# Recognizing a Two-Helix Face on a Kinase Domain: A Minibinder Case Study

The target is wall-associated receptor kinase 5 from Heteroscleromorpha, a group of sponges, and the chain used here may be only one domain of it. The binder is a minibinder of 90 residues. All structures and outcomes below come from computation, not measurement: they are plausible predictions of a structural model that no experiment has checked.

Target sequence: MYVAARVSHPNLLRFLGARLEGGMAILTEFMPTSLRALVNRRPRQRLPLEHILSIAIDVGRALNYLHNVTPDPIIHRDLSSANVLLQPSPDGGWLAKVSDYGTTNFQSQLQTENPGSPVYAAPESRNPALQTPKMDIYSFGVLLVEMCS

Starting binder sequence: SIEDGFKDIDPGSELLDARQLQLSKKKALRVPLFERKNGNKVVFIRKEKLKDGEWELKPQKTNTADPNEKSSSMEDIVELLEEAREEEGE

This is the structural model for those sequences.
């Protein structure tokens, strides 16, 4: 059973199930867009401060939840703007949910390349023995910088 | 600047990126990203008061280890951001 099936939080992408026969497939709730799509939209539009703070708080709450799971805290290890999914809020802002938080294999299937993009992962992410919640905090900082650009 | 102040504490560090979010006439959120000489990457997320239209965020020491080893938990960061959002509405 994937870690995603054992956790629940309003700012974590909801796990709906998995298909194991005929190849692995993960089923999650639908989200219409991502933070990467929003930040990279053309023509370029700066995010209002209130949207930046709301998205950051949503993501931060998701990470805080994961870091406090017992008995074994969950470290995302690959937080990026592509893994922050967004849906419109009724008040004109965004509700953010973090995806890919439970499996390294799932994340490798969703990789995208963007030459010149910041590296989100801390150098120690390549060594499982060095992986701590601080890795996610650094990636969170990179995400904040990206939203401000 | 935050960038210059941190380099005074950790002179082998390199600034990778930095942003400032003005919250009000008197407050901003500052987010510098550094790479230390040993390859470790550091983020500094701090709410600070404006003085004379500029943010002054001065490091406490020249010892390079203190900012990293005192890093906030995600809970601390969320609380900081929630406070910033309430102040943005003022």
């Amino acid at each position: 059973m994937y870690v995603a099936a054992r956790v629940s939080h309003p700012n974590l992408l909801r796990f709906l199930g998995a298909r194991l026969e005929g190849g692995m497939a993960i089923l999650t709730e639908f989200m219409p867009t991502s933070l990467r799509a929003l930040v990279n939209r053309r023509p370029r539009q700066r995010l209002p401060l209130e949207h930046i703070l709301s998205i950051a708080i949503d993501v931060g709450r998701a990470l805080n939840y994961l870091h406090n799971v017992t008995p074994d805290p969950i470290i995302h290890r690959d937080l990026s703007s592509a893994n922050v999914l967004l849906q419109p809020s009724p008040d004109g802002g965004w509700l953010a949910k973090v995806s890919d938080y439970g499996t390294t294999n799932f994340q490798s299937q969703l990789q995208t390349e963007n030459p010149g993009s910041p590296v989100y992962a801390a150098p120690e992410s390549r060594n499982p023995a060095l992986q701590t919640p601080k890795m996610d905090i650094y990636s969170f900082g990179v995400l904040l910088v990206e939203m401000c650009s | 600047s935050i960038e210059d102040g941190f380099k005074d504490i950790d002179p082998g560090s390199e600034l990778l990126d930095a942003r400032q979010l003005q919250l009000s006439k008197k407050k901003a959120l500052r987010v510098p990203l550094f790479e230390r000489k040993n390859g470790n990457k550091v983020v500094f997320i701090r709410k600070e008061k404006l003085k004379d239209g500029e943010w002054e965020l001065k490091p406490q020491k020249t010892n390079t280890a203190d900012p990293n080893e005192k890093s906030s938990s995600m809970e601390d960061i969320v609380e900081l951001l929630e406070e910033a959002r309430e102040e943005e509405g003022e």

## The site

The binder faces two stretches of target helix. The first runs from Leu49 to His67 and offers Leu49, Ile52, Leu53, Ala56, Ile57 and Leu63, with Glu50, Arg61 and Asn64 among them. The second runs from Lys134 to Cys148 and offers Ile137, Tyr138, Phe140, Leu144 and Val145. The surface is largely greasy, with a few charges set into it.

In the starting model, the binder meets this surface with strands and a helix. Strand residues Arg19, Leu21, Leu23, Val31, Leu33, Lys41, Val43 and Ile45 cover Leu49, Ile52 and much of the second target helix. Binder helix residues Met74, Ile77, Val78, Leu81, Glu82 and Arg85 lie against the first helix, and several also reach Ile137 or Phe140. Glu82 forms a salt bridge with target Arg61. Two like-charge pairs stand out: binder Arg85 near target Arg61, and binder Glu88 near target Glu50.

Each mutant below is compared with the best design so far, beginning with the starting binder.

## Gln22 to Asn and Val31 to Ala

With Gln22 to Asn and Val31 to Ala, the mutant likely ranks far below the starting binder in predicted binding, so the start is kept. Both residues lie in strands. Gln22 only grazes target Leu49, while Val31 rests against target Leu144. The mutant yields no interface the model trusts, so its new contacts cannot be read. One plausible inference is that alanine, smaller than valine, covers Leu144 less well. The pair was tried together, so the blame cannot be assigned here.

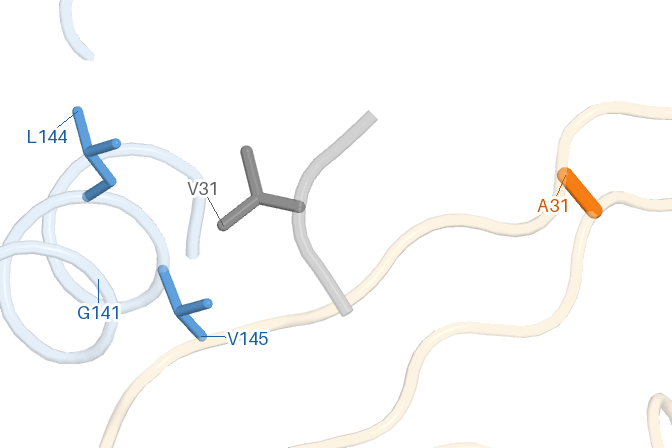
Val31 to Ala, laid onto the earlier design's pose with target residues Gly141, Leu144 and Val145; the old side chain is gray, the new one orange and the target's residues blue. Each close-up shows one of several predicted models, with close polar atoms joined by dashes; some don't hold up in repeat predictions, and the text doesn't count them.

## Glu75 to Lys and Ala84 to Lys

This mutant pairs two swaps on the binder's helix, Glu75 to Lys and Ala84 to Lys. Together they seem to hurt predicted binding severely, and the starting binder remains the best design so far. Before the change, the backbone of Glu75 hydrogen-bonds to target Asn64, and Ala84 sits lightly beside target Leu53. Afterward, the model settles on no reliable arrangement. A long, charged lysine is probably a poor neighbor for Leu53, though the effect of either swap alone is unknown.

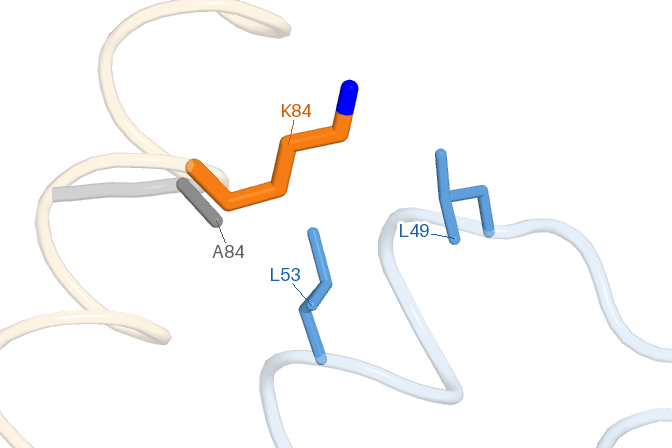
Ala84 to Lys, with target residues Leu49 and Leu53.

## Arg85 to Lys and Glu88 to Ile

The mutant with Arg85 to Lys and Glu88 to Ile should bind the target far more avidly than the starting binder, according to the model. Both swaps are carried forward. Lys85 keeps its predecessor's packing against target Leu53 and Ile57. Ile88 still covers Leu49 and Leu53 and now lies against Glu50 as well. Elsewhere, Leu33 gains Tyr138 and the backbone of Asp66 gains a hydrogen bond to Lys134, while Leu23, Val31 and Lys41 each give up a contact. The likeliest reason is that an uncharged, greasy residue at 88 suits the two leucines and ends the repulsion between Glu88 and Glu50. The share owed to Lys85 is not isolated.

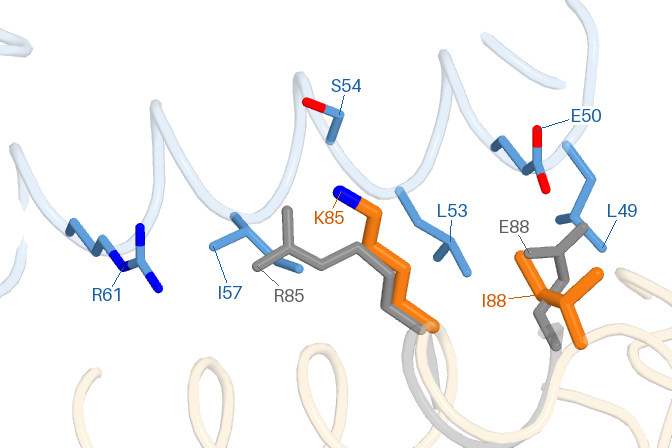
Arg85 to Lys and Glu88 to Ile, with target residues Leu49, Glu50, Leu53, Ser54, Ile57 and Arg61.

## Glu75 to Arg and Glu82 to Asp

With Glu75 to Arg and Glu82 to Asp, the mutant likely ranks far below the best design so far as a predicted binder, and neither swap is kept. Glu82 had packed on target Ile57 while pairing its negative charge with Arg61. Aspartate carries the same charge on a shorter side chain, so it may reach Arg61 less well. That remains an inference, because the mutant gives no dependable interface and position 75 changed too.

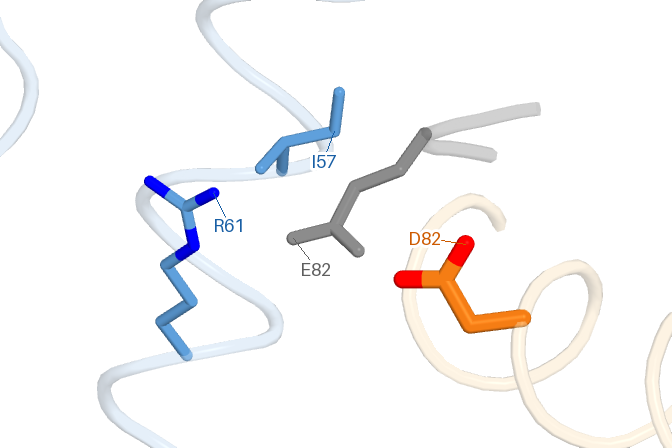
Glu82 to Asp, laid onto the earlier design's pose with target residues Ile57 and Arg61.

## Arg19 to Gln and Met74 to Ile

Here a strand swap, Arg19 to Gln, joins a helix swap, Met74 to Ile. The pair seems to hurt predicted binding greatly, and the best design so far is unchanged. Gln19 still packs on target Val145 and Cys148 but loses the hydrogen bond that Arg19 made to Ser149. Ile74 keeps the old contacts with Gly60, Leu63, Asn64 and Phe140, and adds Ile137. Farther off, backbone hydrogen bonds from Asp66 and Glu69 to Lys134, and from Glu75 to Asn64, disappear. Lost polar contacts may account for part of the drop, but they cannot say which swap is responsible.

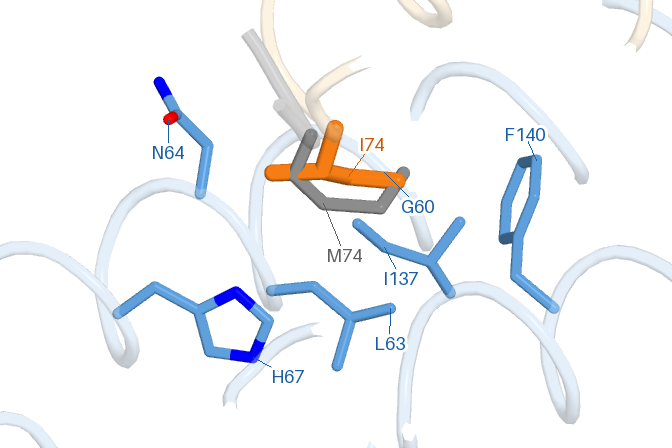
Met74 to Ile, with target residues Gly60, Leu63, Asn64, His67, Ile137 and Phe140.

## Glu75 to His and Ile77 to Met

The mutant with Glu75 to His and Ile77 to Met should bind the target far less avidly than the best design so far, the model predicts, and it is set aside. His75 merely brushes target Asn64, without the backbone hydrogen bond seen before. Met77 holds on to Ile137 but lets go of Phe140. Leu23 regains Leu49, while Leu33 loses Val145. Methionine is as greasy as isoleucine but differently shaped, so a poorer fit against Phe140 is a reasonable guess. These modest contact changes do not fully explain so large a drop.

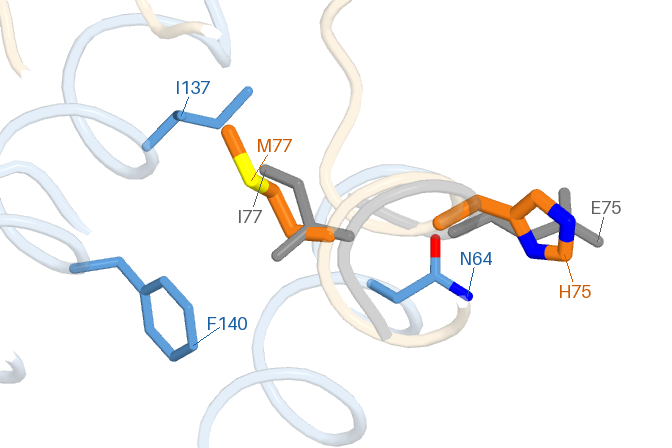
Ile77 to Met and Glu75 to His, with target residues Asn64, Ile137 and Phe140.

## Leu81 to Met and Ile88 to Arg

With Leu81 to Met and Ile88 to Arg, the mutant likely ranks far below the best design so far in modelled binding, and it is not adopted. Leu81 had been tucked against target Ala56, Ile57 and Phe140, and Ile88 against Leu49, Glu50 and Leu53. The model no longer places the partners with any certainty. Arginine could in principle attract Glu50, but its charge probably sits poorly between two leucines. The swap at 81 may contribute as well.

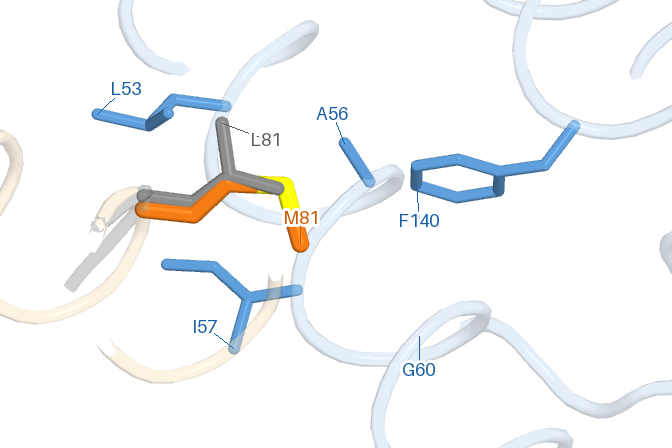
Leu81 to Met, with target residues Leu53, Ala56, Ile57, Gly60 and Phe140.

## Leu21 to Gln and Val78 to Arg

This mutant changes a strand residue, Leu21 to Gln, and a helix residue, Val78 to Arg. The two swaps seem to hurt predicted binding badly, so both original residues stay. Leu21 covers target Leu49, Ile52 and Cys148, and Val78 lies on Gly60 and Arg61. No trustworthy interface emerges for the mutant. Polarity is the likely problem: glutamine would face a greasy patch, and a new arginine would come near the target's own Arg61. Which matters more is left open.

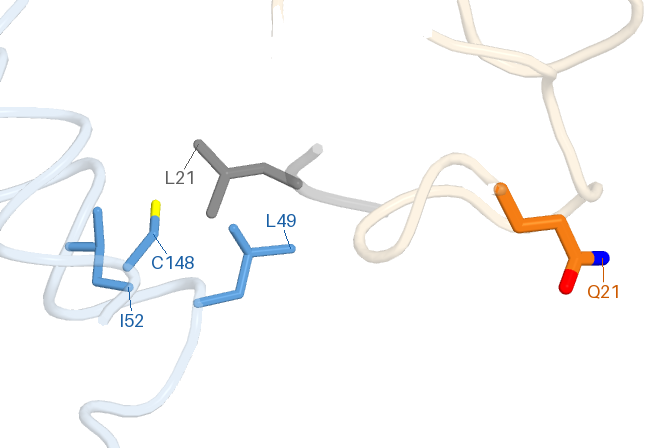
Leu21 to Gln, laid onto the earlier design's pose with target residues Leu49, Ile52 and Cys148.

## Asp17 to Pro and Pro67 to Val

The mutant with Asp17 to Pro and Pro67 to Val should, by prediction, bind the target far less avidly than the best design so far, which stands. Neither original residue does much at the interface: Asp17 lightly meets target Val145, and Pro67 lightly meets Lys134. Contacts alone therefore do not explain the size of the loss. Proline often disturbs strands, so the swap at 17 may upset the binder's own fold, but the mutant's unreliable model cannot confirm it.

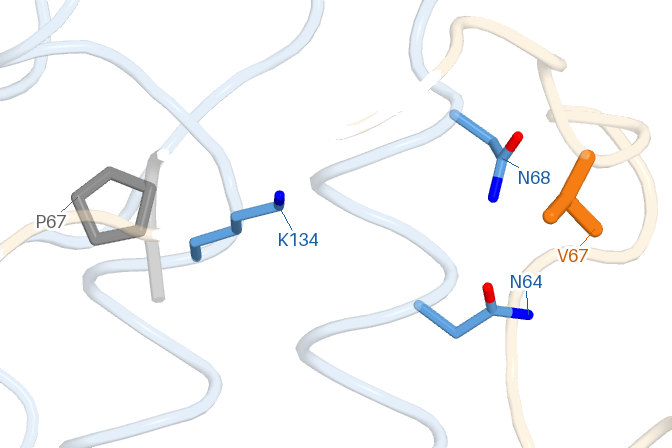
Pro67 to Val, laid onto the earlier design's pose with target residues Asn64, Asn68 and Lys134.

## Arg19 to Ile and Glu82 to Ile

With Arg19 to Ile and Glu82 to Ile, the mutant likely ranks far below the best design so far as a predicted binder, and both swaps are dropped. Ile19 touches target Gly141 and Val145, giving up Cys148 and the hydrogen bond to Ser149. Ile82 still packs on Ile57 but can no longer form the salt bridge with Arg61. The whole binder moves, and Leu21 loses Leu49, Ile52 and Cys148. Removing two charged side chains probably costs the polar contacts that help hold this pose, though the two losses cannot be separated.

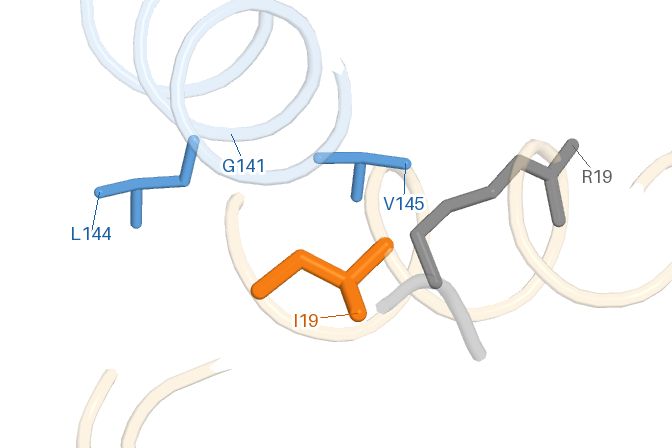
Arg19 to Ile, with the old binder laid onto the new pose and target residues Gly141, Leu144 and Val145.

## Gln22 to Asn and Asn63 to Leu

Gln22 to Asn returns, now beside Asn63 to Leu, another strand swap. The pair seems to help predicted binding, by a plain margin, and both swaps join the best design so far. Asn22 grazes target Leu49 just as Gln22 did. Position 63 changes more: asparagine had no lasting contact, whereas leucine packs on Ile137. Asp17 gains Val145, Arg19 gains Ser149 and Val31 gains Leu144. In exchange, Leu33 loses Val145, Ile45 loses Phe140, and the backbone hydrogen bond from Glu75 to Asn64 goes. Greasy contact between Leu63 and Ile137 is the likelier source of the gain, though Asn22 has not been tested alone.

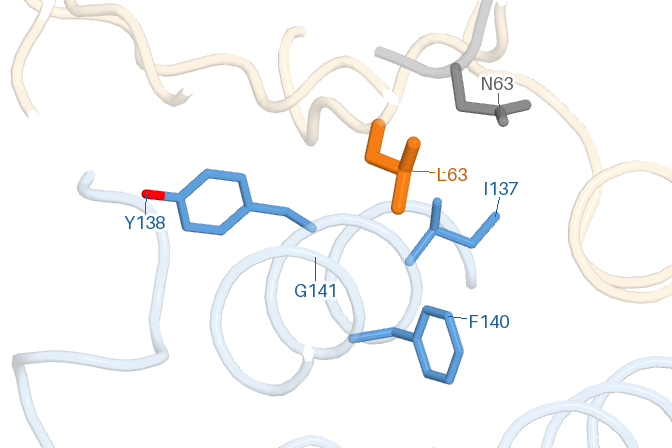
Asn63 to Leu, with the old binder laid onto the new pose and target residues Ile137, Tyr138, Phe140 and Gly141.

## Glu75 to Arg and Lys85 to Val

The mutant with Glu75 to Arg and Lys85 to Val should bind the target about as avidly as the best design so far, by the model's estimate. With no predicted gain, it is not carried forward. Arg75 stays at the edge of target Asn64, as Glu75 did. Val85 keeps Leu53 but loses Glu50 and Ile57, and Ile88 also leaves Glu50. The lost contacts would suggest some decline, so they do not explain the level result. At least in this setting, arginine at 75 appears tolerable, unless the two swaps offset each other.

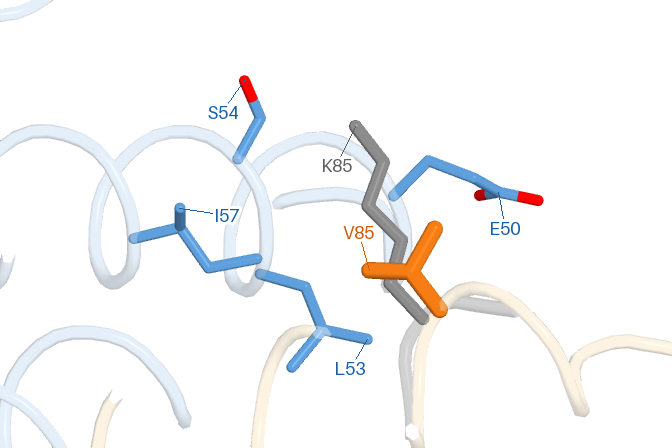
Lys85 to Val, with target residues Glu50, Leu53, Ser54 and Ile57.

## Ser71 to Gln and Glu75 to Leu

With Ser71 to Gln and Glu75 to Leu, the mutant likely ranks below the best design so far in predicted binding, by a plain but not extreme margin. Neither swap is retained. Gln71 keeps target Lys134 and adds Ile137, while Leu75 touches Asn64 as lightly as Glu75 did. Arg19 gains a hydrogen bond to the backbone of Val145. Against this, Ala65 loses Lys134, and the backbone of Asp66 loses its hydrogen bond to Glu124. Those losses may outweigh the local gains, but the contacts do not single out either swap.

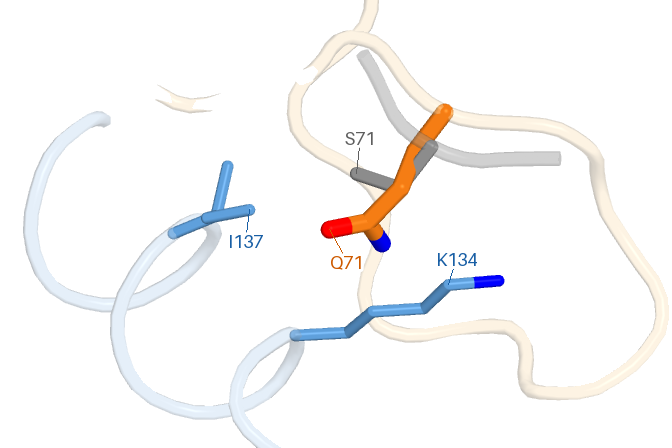
Ser71 to Gln, with target residues Lys134 and Ile137.

## Leu63 to Phe and Leu81 to Ala

This mutant carries Leu63 to Phe on a strand and Leu81 to Ala on the helix. Together they seem to hurt predicted binding severely, and both leucines remain. Leu63 packs on target Ile137, and Leu81 fills the space beside Ala56, Ile57 and Phe140. With the swaps, the modelled interface is too uncertain to interpret. Size offers a likely reason: alanine is too small to cover what Leu81 covered, and phenylalanine may be too bulky at 63.

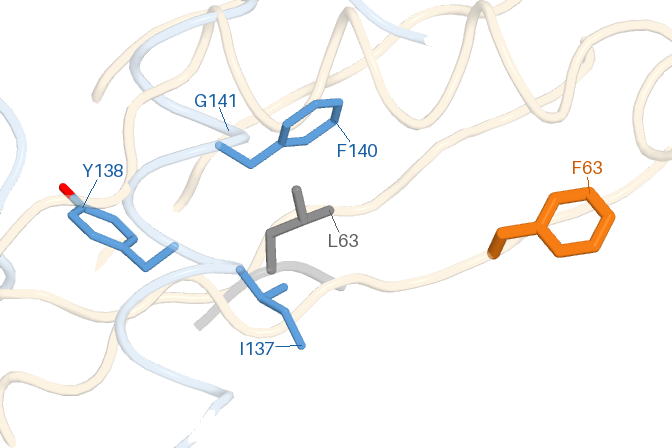
Leu63 to Phe, laid onto the earlier design's pose with target residues Ile137, Tyr138, Phe140 and Gly141.

## Leu23 to Glu and Lys41 to Leu

The mutant with Leu23 to Glu and Lys41 to Leu should bind the target far less avidly than the best design so far, as computed, and is rejected. Leu23 had packed on target Leu49, and Glu23 finds no lasting partner. Leu41 keeps Tyr138 and adds Gly141. The binder shifts: Phe34 gains Gly141 and Val78 gains Arg61, but Asp17 loses Val145 and Arg19 loses both Val145 and Cys148. A negative charge beside a greasy leucine is a plausible cause, although the swap at 41 is not cleared.

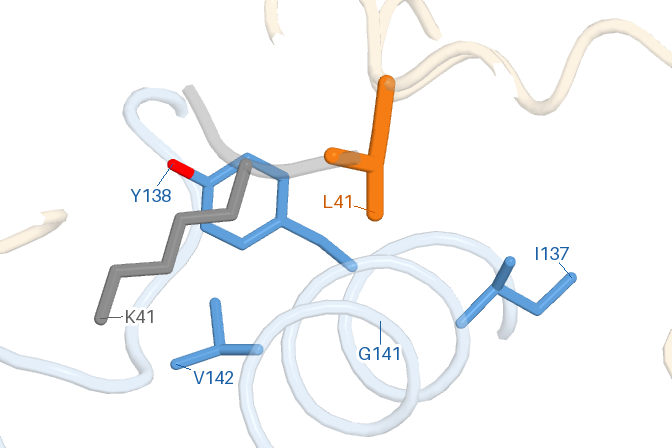
Lys41 to Leu, with the old binder laid onto the new pose and target residues Ile137, Tyr138, Gly141 and Val142.

## Ser72 to Met and Ile77 to Trp

With Ser72 to Met and Ile77 to Trp, the mutant likely ranks far below the best design so far as a modelled binder, so the earlier pair is kept. Ser72, in a loop, only skims target Ile137, and Ile77 packs on Phe140 from the helix. The mutant has no interface solid enough to read. Both new side chains are larger than the old ones, and tryptophan in particular may not fit the space against Phe140.

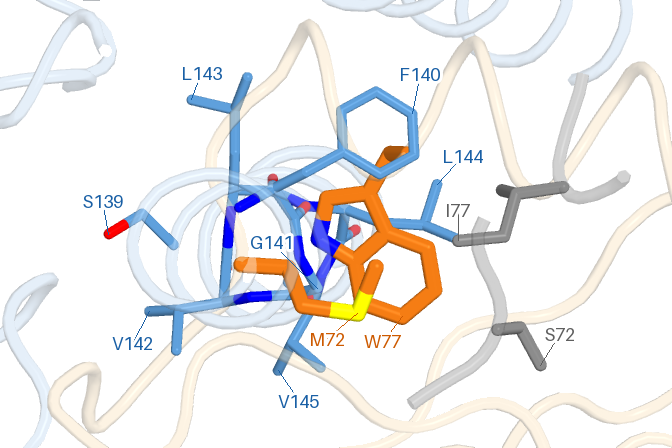
Ile77 to Trp and Ser72 to Met, laid onto the earlier design's pose with target residues Ser139, Phe140, Gly141, Val142, Leu143, Leu144 and Val145.

## Met74 to Ser and Glu82 to Pro

Two helix swaps meet in this mutant, Met74 to Ser and Glu82 to Pro. They seem to hurt predicted binding drastically, and the best design so far holds its place. Met74 is among the busiest binder residues, touching target Gly60, Leu63, Asn64, Ile137 and Phe140. Glu82 packs on Ile57 and pairs with Arg61. Serine is small and polar, and proline is uncharged and tends to break helices, so either could do harm. No reliable pose remains to weigh them.

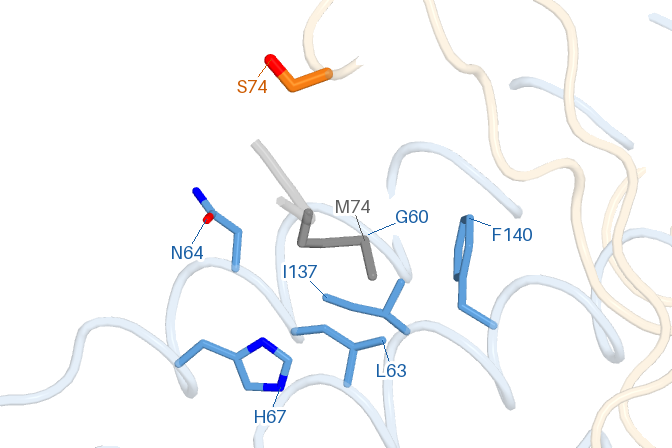
Met74 to Ser, laid onto the earlier design's pose with target residues Gly60, Leu63, Asn64, His67, Ile137 and Phe140.

## Arg19 to Ile and Thr64 to Phe

The mutant with Arg19 to Ile and Thr64 to Phe should bind the target less avidly than the best design so far, the model predicts, by a plain margin. Neither swap is kept. Ile19 retains target Val145 and Cys148 but drops Ser149. Phe64 grazes Lys134 and no longer reaches Tyr138. Ile45 gains Phe140, Val78 gains Arg61, and the backbone of Glu75 hydrogen-bonds to Asn64 again. Val31, however, loses Leu144, Ala65 loses Lys134, and the backbone of Asp66 loses Glu124. Isoleucine is shorter than arginine and uncharged, which may explain the lost reach to Ser149.

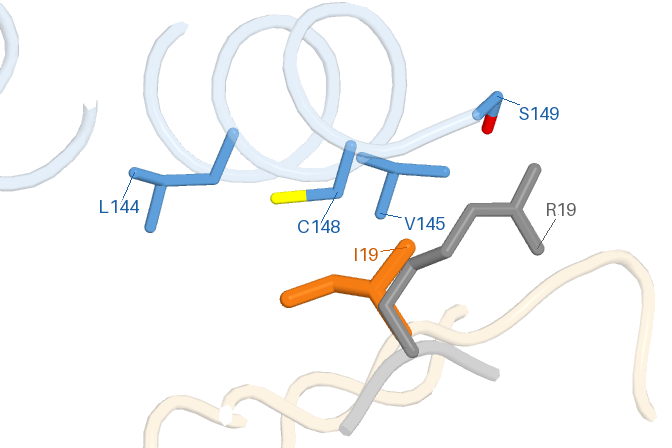
Arg19 to Ile, with target residues Leu144, Val145, Cys148 and Ser149.

## The overall best design

The overall best is the starting binder with four swaps: Gln22 to Asn, Asn63 to Leu, Arg85 to Lys and Glu88 to Ile. It is predicted to bind far better than the start, through an interface the model places with confidence.

Final binder sequence: SIEDGFKDIDPGSELLDARQLNLSKKKALRVPLFERKNGNKVVFIRKEKLKDGEWELKPQKTLTADPNEKSSSMEDIVELLEEAKEEIGE

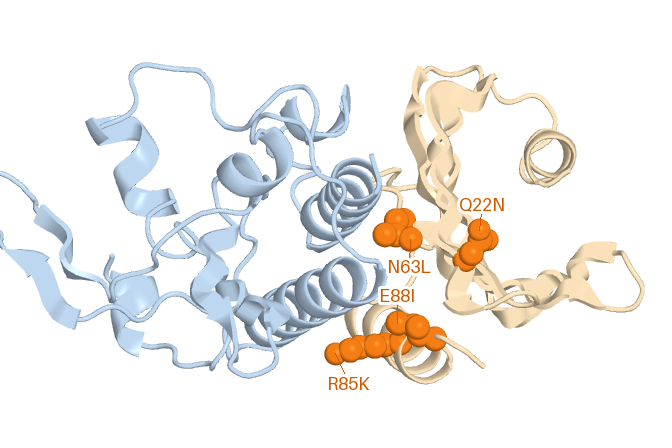
The whole final complex, with the target in pale blue, the binder in pale orange and the side chains that differ from the start as orange spheres.

## What this target wants from a binder

The predictions favor a greasy surface framed by a few well-placed polar contacts. On the helix, Met74, Ile77 and Leu81 gather around target Phe140, with Met74 also reaching Leu63 and Ile137. Every mutant that altered one of them fell far behind, even when the new residue was also greasy, so shape appears to matter as well as polarity. Each was changed alongside another residue, which leaves some doubt.

On the strands, leucines at 21 and 23 suit Leu49, and polar or acidic replacements there accompany large predicted losses. Leucine at 63 looks favorable against Ile137, while phenylalanine is a risk. At 88, isoleucine fits between Leu49 and Leu53 better than glutamate or arginine appears to.

Charge has its places. Glu82 faces target Arg61, and the mutants with aspartate, isoleucine or proline there all did far worse. Arg19 reaches toward Ser149, and neither glutamine nor isoleucine replaced it without a predicted loss. A new positive charge near Arg61, or a negative one near Glu50, is best avoided.

Some positions look more forgiving. Asn22 is acceptable in the best design, and position 85 may take lysine or valine. Position 75 depends on its company, since arginine there was neutral in one pair and part of a large loss in another. Finally, the loop from 65 to 71 meets Glu124 and Lys134 partly through its backbone, so swaps nearby are best judged by whether those contacts survive.